Design review of an antibody Fv against a Bacillaceae DUF3237 family protein

The target is a DUF3237 family protein from Bacillaceae, possibly one domain of it: MKEPSLKKVMSLQIEVDEPIVAGQTGLGKRQLIPIRGGTVSGAVKGRVLPGGADAQIIRPNGRVDLSARYALETEEHEGVIVENNG

The starting Fv, numbered sequentially along each chain, is: VH: QVQLVQSGAEVKKPGASVKVSCKASGYTFTDYSINWVRQAPGQGLEWMGWINPASGRINYAQKVQGRVTMTADTSTSTAYMDLRSLRSDDTAVYYCARMPLFVIFPLDPSPEVWGQGTTVTVSS VL: DIVMTQTPLSLSVTPGQPASISCKSSQSVPQLLGRNQLYWYLQKPGQPPQLLIYEASNRASGVPDRFSGSGSGTDFTLKISRVEAEDVGIYYCMQRGVSRHTFGQGTKVEIK

The predicted pose of the binder on its target:
Amino acid sequence: MKEPSLKKVMSLQIEVDEPIVAGQTGLGKRQLIPIRGGTVSGAVKGRVLPGGADAQIIRPNGRVDLSARYALETEEHEGVIVENNG
Amino acid sequence: QVQLVQSGAEVKKPGASVKVSCKASGYTFTDYSINWVRQAPGQGLEWMGWINPASGRINYAQKVQGRVTMTADTSTSTAYMDLRSLRSDDTAVYYCARMPLFVIFPLDPSPEVWGQGTTVTVSS
Amino acid sequence: DIVMTQTPLSLSVTPGQPASISCKSSQSVPQLLGRNQLYWYLQKPGQPPQLLIYEASNRASGVPDRFSGSGSGTDFTLKISRVEAEDVGIYYCMQRGVSRHTFGQGTKVEIK
């Protein structure tokens, strides 16, 4: 699903939890930020499903590289997978 | 219209407790976190903690950890901050604020909303 | 906890002139799903704080375009292109971490 299409129809409010540190590497500190839930509002309504995460590398210079994946469920029980990268 | 209305001013002695309420209206109470922020006279803002009303999850500032309890009653759309073992340096205005959990793809920026503040005075 | 340090702590500005406030953090401000968790607030005299800038660079609803935010990592800046009398107050930066939030110590802006 393209990010611009979601911007046209909905807003997401995401609840996250404490990072889970997976370790230190030569590229930096690796961690997962769990996604615990949230709400979908706008033209489409629903909820953010638990179980996704924002996987991050925190570089020695402080820059954060991330890849996040999580699911939404609409009120009509349709599933949507969302991916955010940075 | 989104509103947060806080309970009235309190005067307390050292060692007592205070419980400040924050009644929310005009929105779905469980969609946003409630943050508590205080400001001592002539001082800056100090974040005290947040609660997610949907899950009951909390996080407290280290300075008040162990003395504060934040709760939310979803049936009345009211958040509470209970601060125990009061000291004179707890004298402050206490604000509640509705903040987004973490917003992605906002169609309309949801306004952040603050309560009017509750003055708590701790004096012997 | 992440310490947020604002400079200057006080500004006296001639109306119509620009103002710039720096906010530096002791470690990188969190990014949640690619979004910097850095916020700017104005507290006008006798009022609760109000949000000016969210996620480092986005103006909150109703905030004039003379306000702009920028920065990433540990260095953030709030600029007011032309200060007006209604801009008087104390400006705070705040980081919103996944666990704990922290404010800067504040910058008082006055009209000269």

All structures and binding outcomes here are computed predictions, not measurements.

The first candidate changes heavy F to Q at position 102 and light L to N at position 32. It ranks far lower than the parent sequence, here the starting Fv, and yields no reliable model of the complex. Heavy F102 packs against target I14 and pairs with its backbone, while light L32 lies against target V16 and I33. Polar amides probably suit this hydrophobic surface poorly, though neither is tested alone.

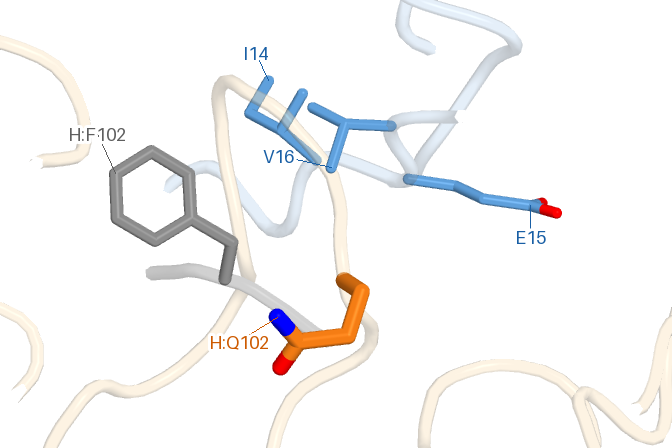
Heavy F to Q at position 102, laid onto the parent's pose near target I14, E15 and V16, with the old side chain gray, the new one orange and the target's residues blue. In every panel, a dashed line is a polar contact in that particular model; the description keeps to bonds found in a majority of the models.

Changing heavy N to R at position 52 and heavy S to K at position 55 leaves predicted affinity about the same. Both original residues hydrogen-bond to target E15. R52 instead packs against E15 and bonds to the backbone of target V16, while K55 only grazes target R36. The exchanges may cancel out, and the parent stays.

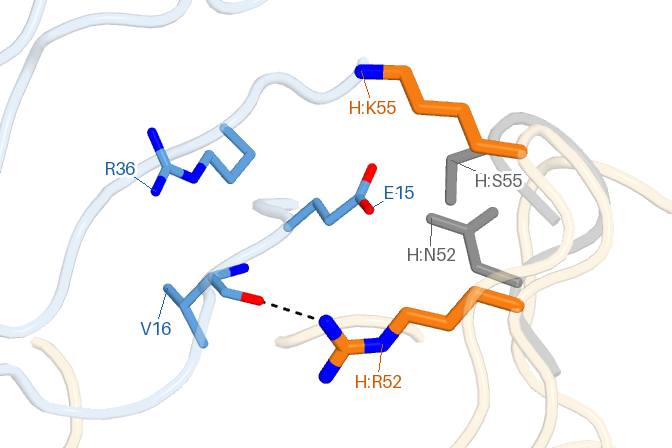
Heavy N to R at position 52 and S to K at position 55, with target E15, V16 and R36.

With heavy F to I at position 102 and light L to I at position 32, the candidate is expected to be a stronger binder and becomes the parent sequence. Heavy I102 keeps the backbone bond and packing with target I14, and light I32 still meets target V16 and I33. A few packing contacts disappear elsewhere, so the contacts do not explain the gain. Beta-branched side chains may simply fit this strand surface better.

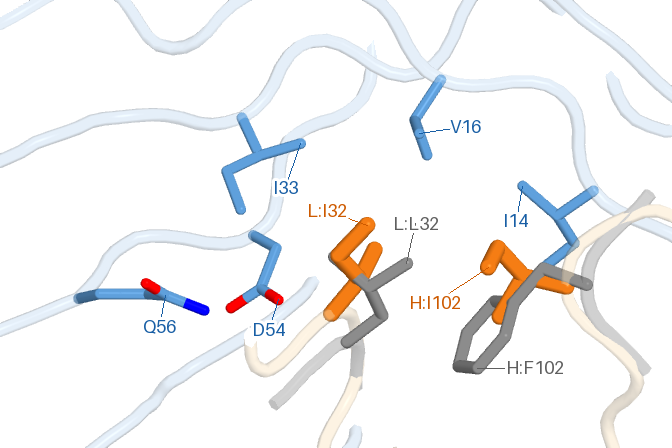
Heavy F to I at position 102 and light L to I at position 32, with target I14, V16, I33, D54 and Q56.

The next candidate takes heavy P to N at position 106 and light I to L at position 32, and the modelled interaction gets weaker. Either residue at heavy 106 only brushes target S11. Light L32 keeps target I33 but loses V16, heavy I102 shifts from target I14 to V16, and heavy S55 loses its bond to target E15. Isoleucine may fit light 32 better, but losing proline could also loosen the heavy loop. The parent stays.

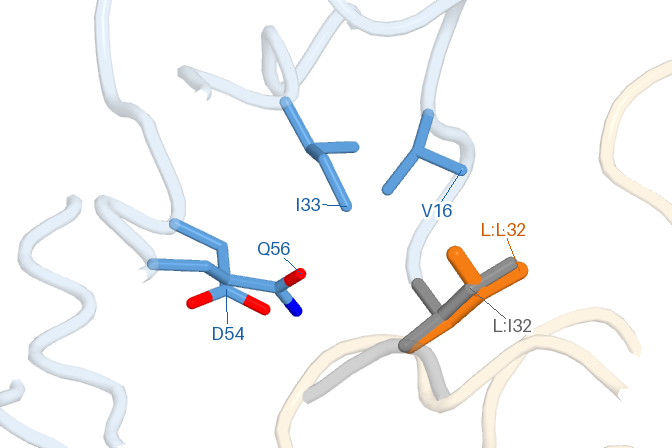
Light I to L at position 32, with target V16, I33, D54 and Q56.

A single mutation, light Q to V at position 31, raises predicted affinity and is carried forward. The backbone bond to target Q56 remains, and valine adds packing against target V64 that glutamine lacks in the parent. Heavy R57 and F105 also pick up target R36 and E3, respectively. A compact hydrophobic group probably suits V64 better than a flexible amide.

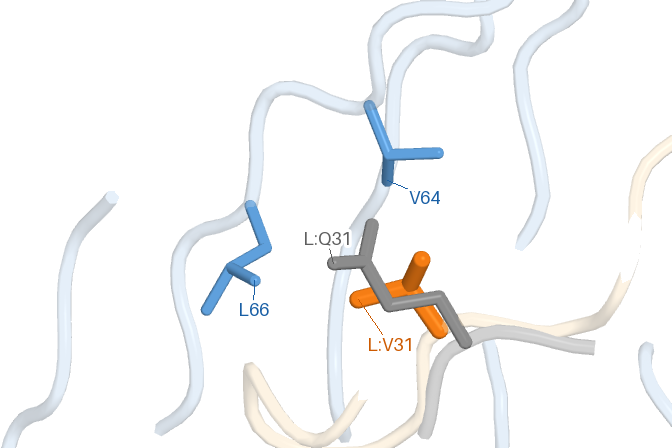
Light Q to V at position 31, with target V64 and L66.

Heavy I to Y at position 102, together with light V to P at position 31, ranks far lower, so the parent is kept. Y102 retains the backbone pairing with target I14 but packs against V16 instead. P31 preserves valine's contacts, yet neighboring light I32 loses target I33. Tyrosine's bulk or proline's rigidity could be disturbing the fit.

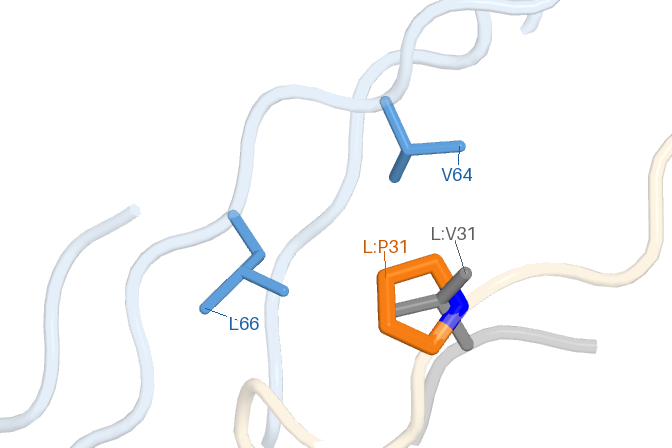
Light V to P at position 31, with target V64 and L66.

Predicted affinity is much lower with light G to K at position 34 and light S to H at position 99, and both are dropped. G34 lies just within reach of target D54 and L66, whereas K34 packs against L66. H99 keeps serine's hydrogen bond to target E18 and adds packing there, while heavy R57 loses target R36. These contacts do not account for the decline, though a charge beside L66 may be costly.

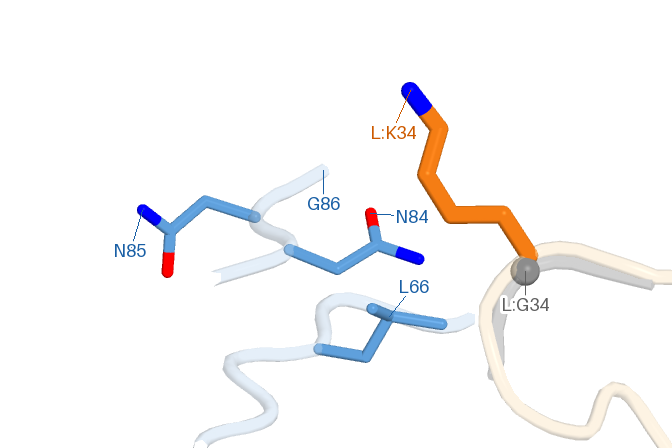
Light G to K at position 34, with target L66, N84, N85 and G86.

Combining heavy L to V at position 101 with light V to I at position 31 is expected to give a much weaker binder. The shorter V101 still touches target I14 and E15 but loses both the packing and the backbone bond with Q13. Light I31 keeps its bond to target Q56 but leaves V64. Heavy S55 and R57 also lose hydrogen bonds to target E15 and V16, respectively, suggesting that the fit along the strand has slipped. The parent stays.

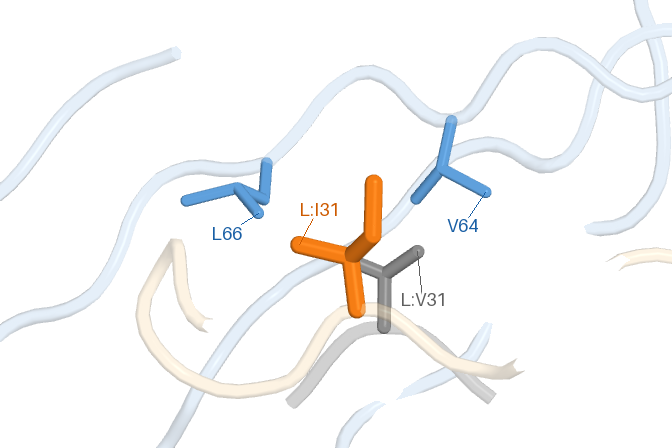
Light V to I at position 31, with target V64 and L66.

Another candidate pairs heavy S to Q at position 55 with light L to D at position 33. It ranks far lower, has no dependable pose and is set aside. In the parent, heavy S55 bonds to target E15, and light L33 packs against target I14 and D54 while its backbone bonds to D54. Aspartate beside a hydrophobic residue and another acid is the likelier cause, although Q55 may contribute.

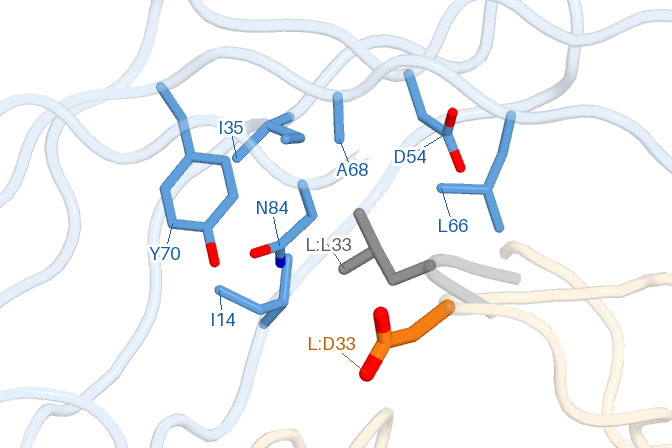
Light L to D at position 33, with target I14, I35, D54, L66, A68, Y70 and N84.

When heavy S to D at position 55 is made alone, the modelled interaction gets much weaker, and the parent is retained. D55 trades the hydrogen bond to target E15 for a salt bridge with target R36. Meanwhile, heavy D31 loses its backbone bond to target Q13, and heavy R57 its bond to the backbone of target V16. Repulsion from E15 may displace the loop by more than the salt bridge can repay.

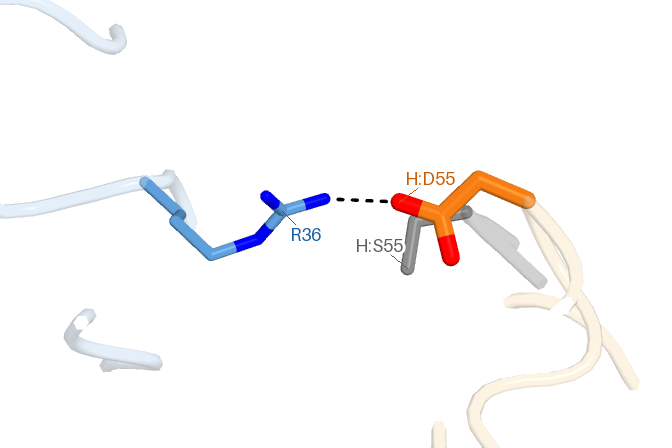
Heavy S to D at position 55 beside target R36, with the parent laid onto the new pose.

Light G to L at position 34 makes predicted affinity much lower and is not kept. Leucine packs against target L66 with no contact lost elsewhere, so the contacts offer no explanation. Since the lysine candidate also fares badly, this position may need glycine's small size or backbone freedom.

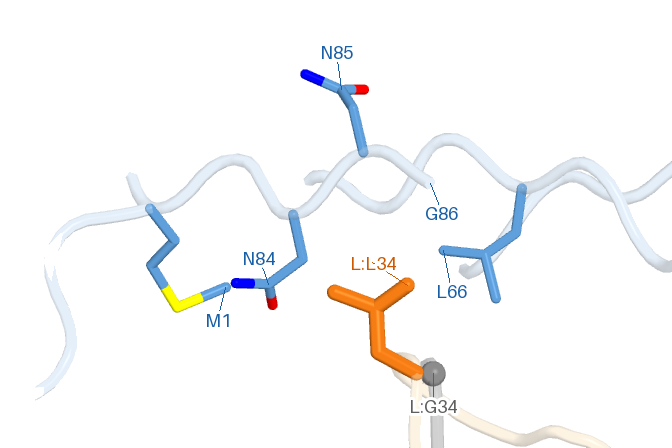
Light G to L at position 34, with target M1, L66, N84, N85 and G86.

Heavy N to I at position 52 plus heavy L to M at position 107 ranks higher and becomes the parent sequence. I52 replaces the hydrogen bond to target E15 with packing against it. Where L107 meets only target S11, the longer, flexible M107 spreads over V9, M10, S11 and G42. Heavy R57 trades packing on target R36 for D17, and heavy I102 and F105 gain target V16 and M10, respectively. The wider nonpolar coverage plausibly helps, but the credit belongs to the pair.

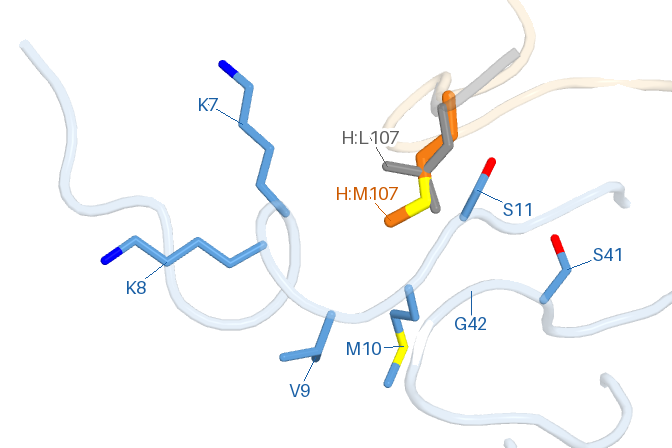
Heavy L to M at position 107, with target K7, K8, V9, M10, S11, S41 and G42.

With heavy R to S at position 57, the candidate is expected to be a much weaker binder, and arginine stays. R57 forms salt bridges with target E15 and D17, packs against D17 and bonds to the backbone of V16. Serine offers only hydrogen bonds to target E15 and R36. This acidic stretch appears to need arginine's charge and reach.

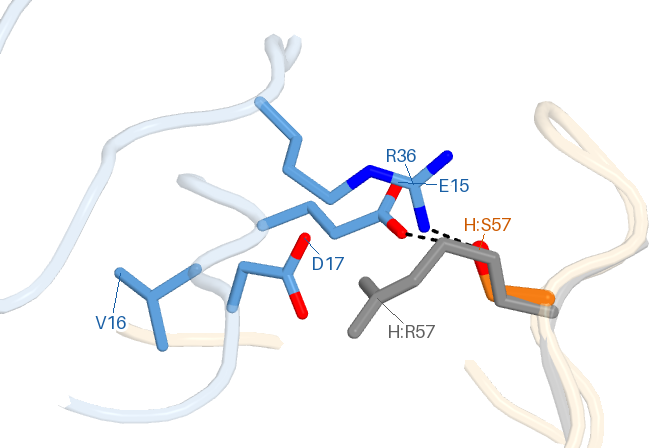
Heavy R to S at position 57, with target E15, V16, D17 and R36.

The modelled interaction gets much weaker with heavy I to Y at position 102 and heavy F to G at position 105, and neither is adopted. Y102 reproduces isoleucine's contacts. F105 packs against target L6, K7 and M10 and makes a backbone bond to S11, whereas G105 only skims M10 and S11. Heavy P106 takes up S11, but heavy M107 loses target V9, M10 and S11. Removing the ring probably unseats this part of the loop, although Y102 appears in an earlier low-ranking candidate too.

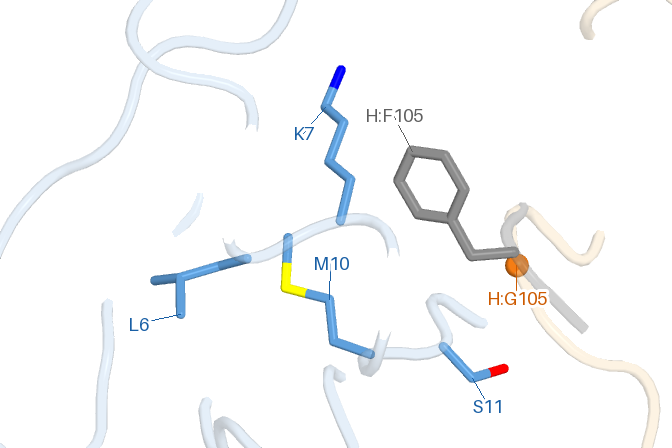
Heavy F to G at position 105, with target L6, K7, M10 and S11.

Heavy I to L at position 104 and heavy F to I at position 105 together rank far lower, leaving the parent unchanged. L104 keeps the backbone pairing and packing with target L12 and adds I14. I105 gives up target L6, K7 and the bond to S11, making only faint contact with M10, S11 and L12. Light L33 also loses its backbone bond to target N84. As with glycine, the replacement at 105 seems unable to span the surface that phenylalanine covers.

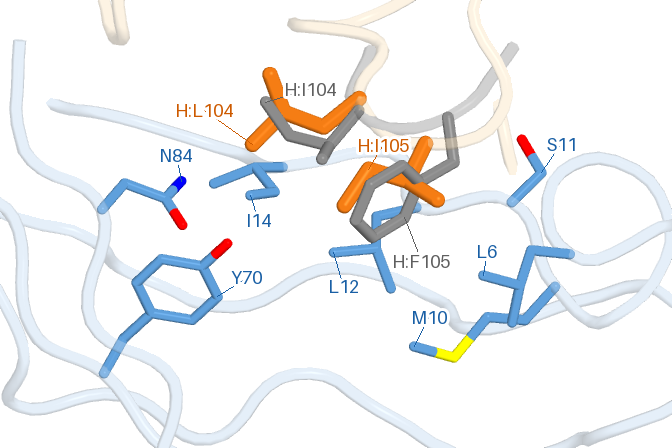
Heavy F to I at position 105 and I to L at position 104, with target L6, M10, S11, L12, I14, Y70 and N84.

The best design is the twelfth candidate, carrying heavy I52, I102 and M107 and light V31 and I32. It ranks far higher than the starting Fv, and its interface is confidently predicted.

Its sequence is: VH: QVQLVQSGAEVKKPGASVKVSCKASGYTFTDYSINWVRQAPGQGLEWMGWIIPASGRINYAQKVQGRVTMTADTSTSTAYMDLRSLRSDDTAVYYCARMPLIVIFPMDPSPEVWGQGTTVTVSS VL: DIVMTQTPLSLSVTPGQPASISCKSSQSVPVILGRNQLYWYLQKPGQPPQLLIYEASNRASGVPDRFSGSGSGTDFTLKISRVEAEDVGIYYCMQRGVSRHTFGQGTKVEIK

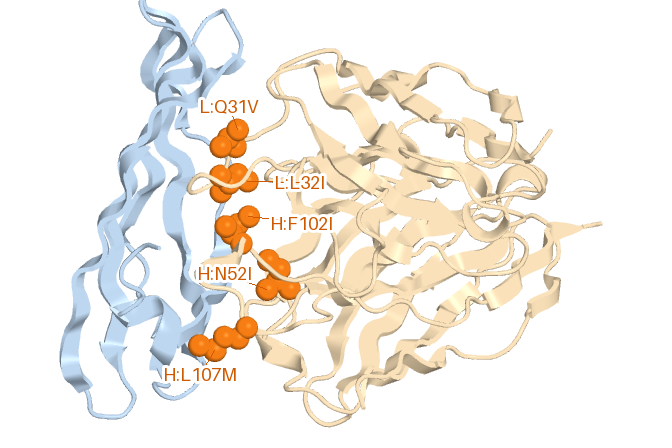
The final complex, with the target pale blue, the binder pale orange and side chains that differ from the start as orange spheres.

The predictions favor a heavy CDR3 that pairs with the target strand from S11 to I14 and covers it with hydrophobic side chains. That means leucine at heavy 101, isoleucine at 102 and 104, phenylalanine at 105 reaching target L6, K7 and M10, and methionine at 107, though these positions were tested only in paired mutations. Around target E15 and D17, they favor arginine at heavy 57 and serine at 55, with isoleucine accepted at 52. On the light chain, they favor valine at 31 against target V64, isoleucine at 32 against target V16 and I33, leucine at 33 and glycine at 34.

The clearest things to avoid, each shown by a single mutation, are aspartate at heavy 55, serine at heavy 57 and leucine at light 34. Paired mutations also argue against polar residues at heavy 102 and light 32 or 33, and against shrinking heavy 101 or 105. An added contact does not by itself improve predicted affinity, especially when backbone hydrogen bonds along the target strand are lost in exchange.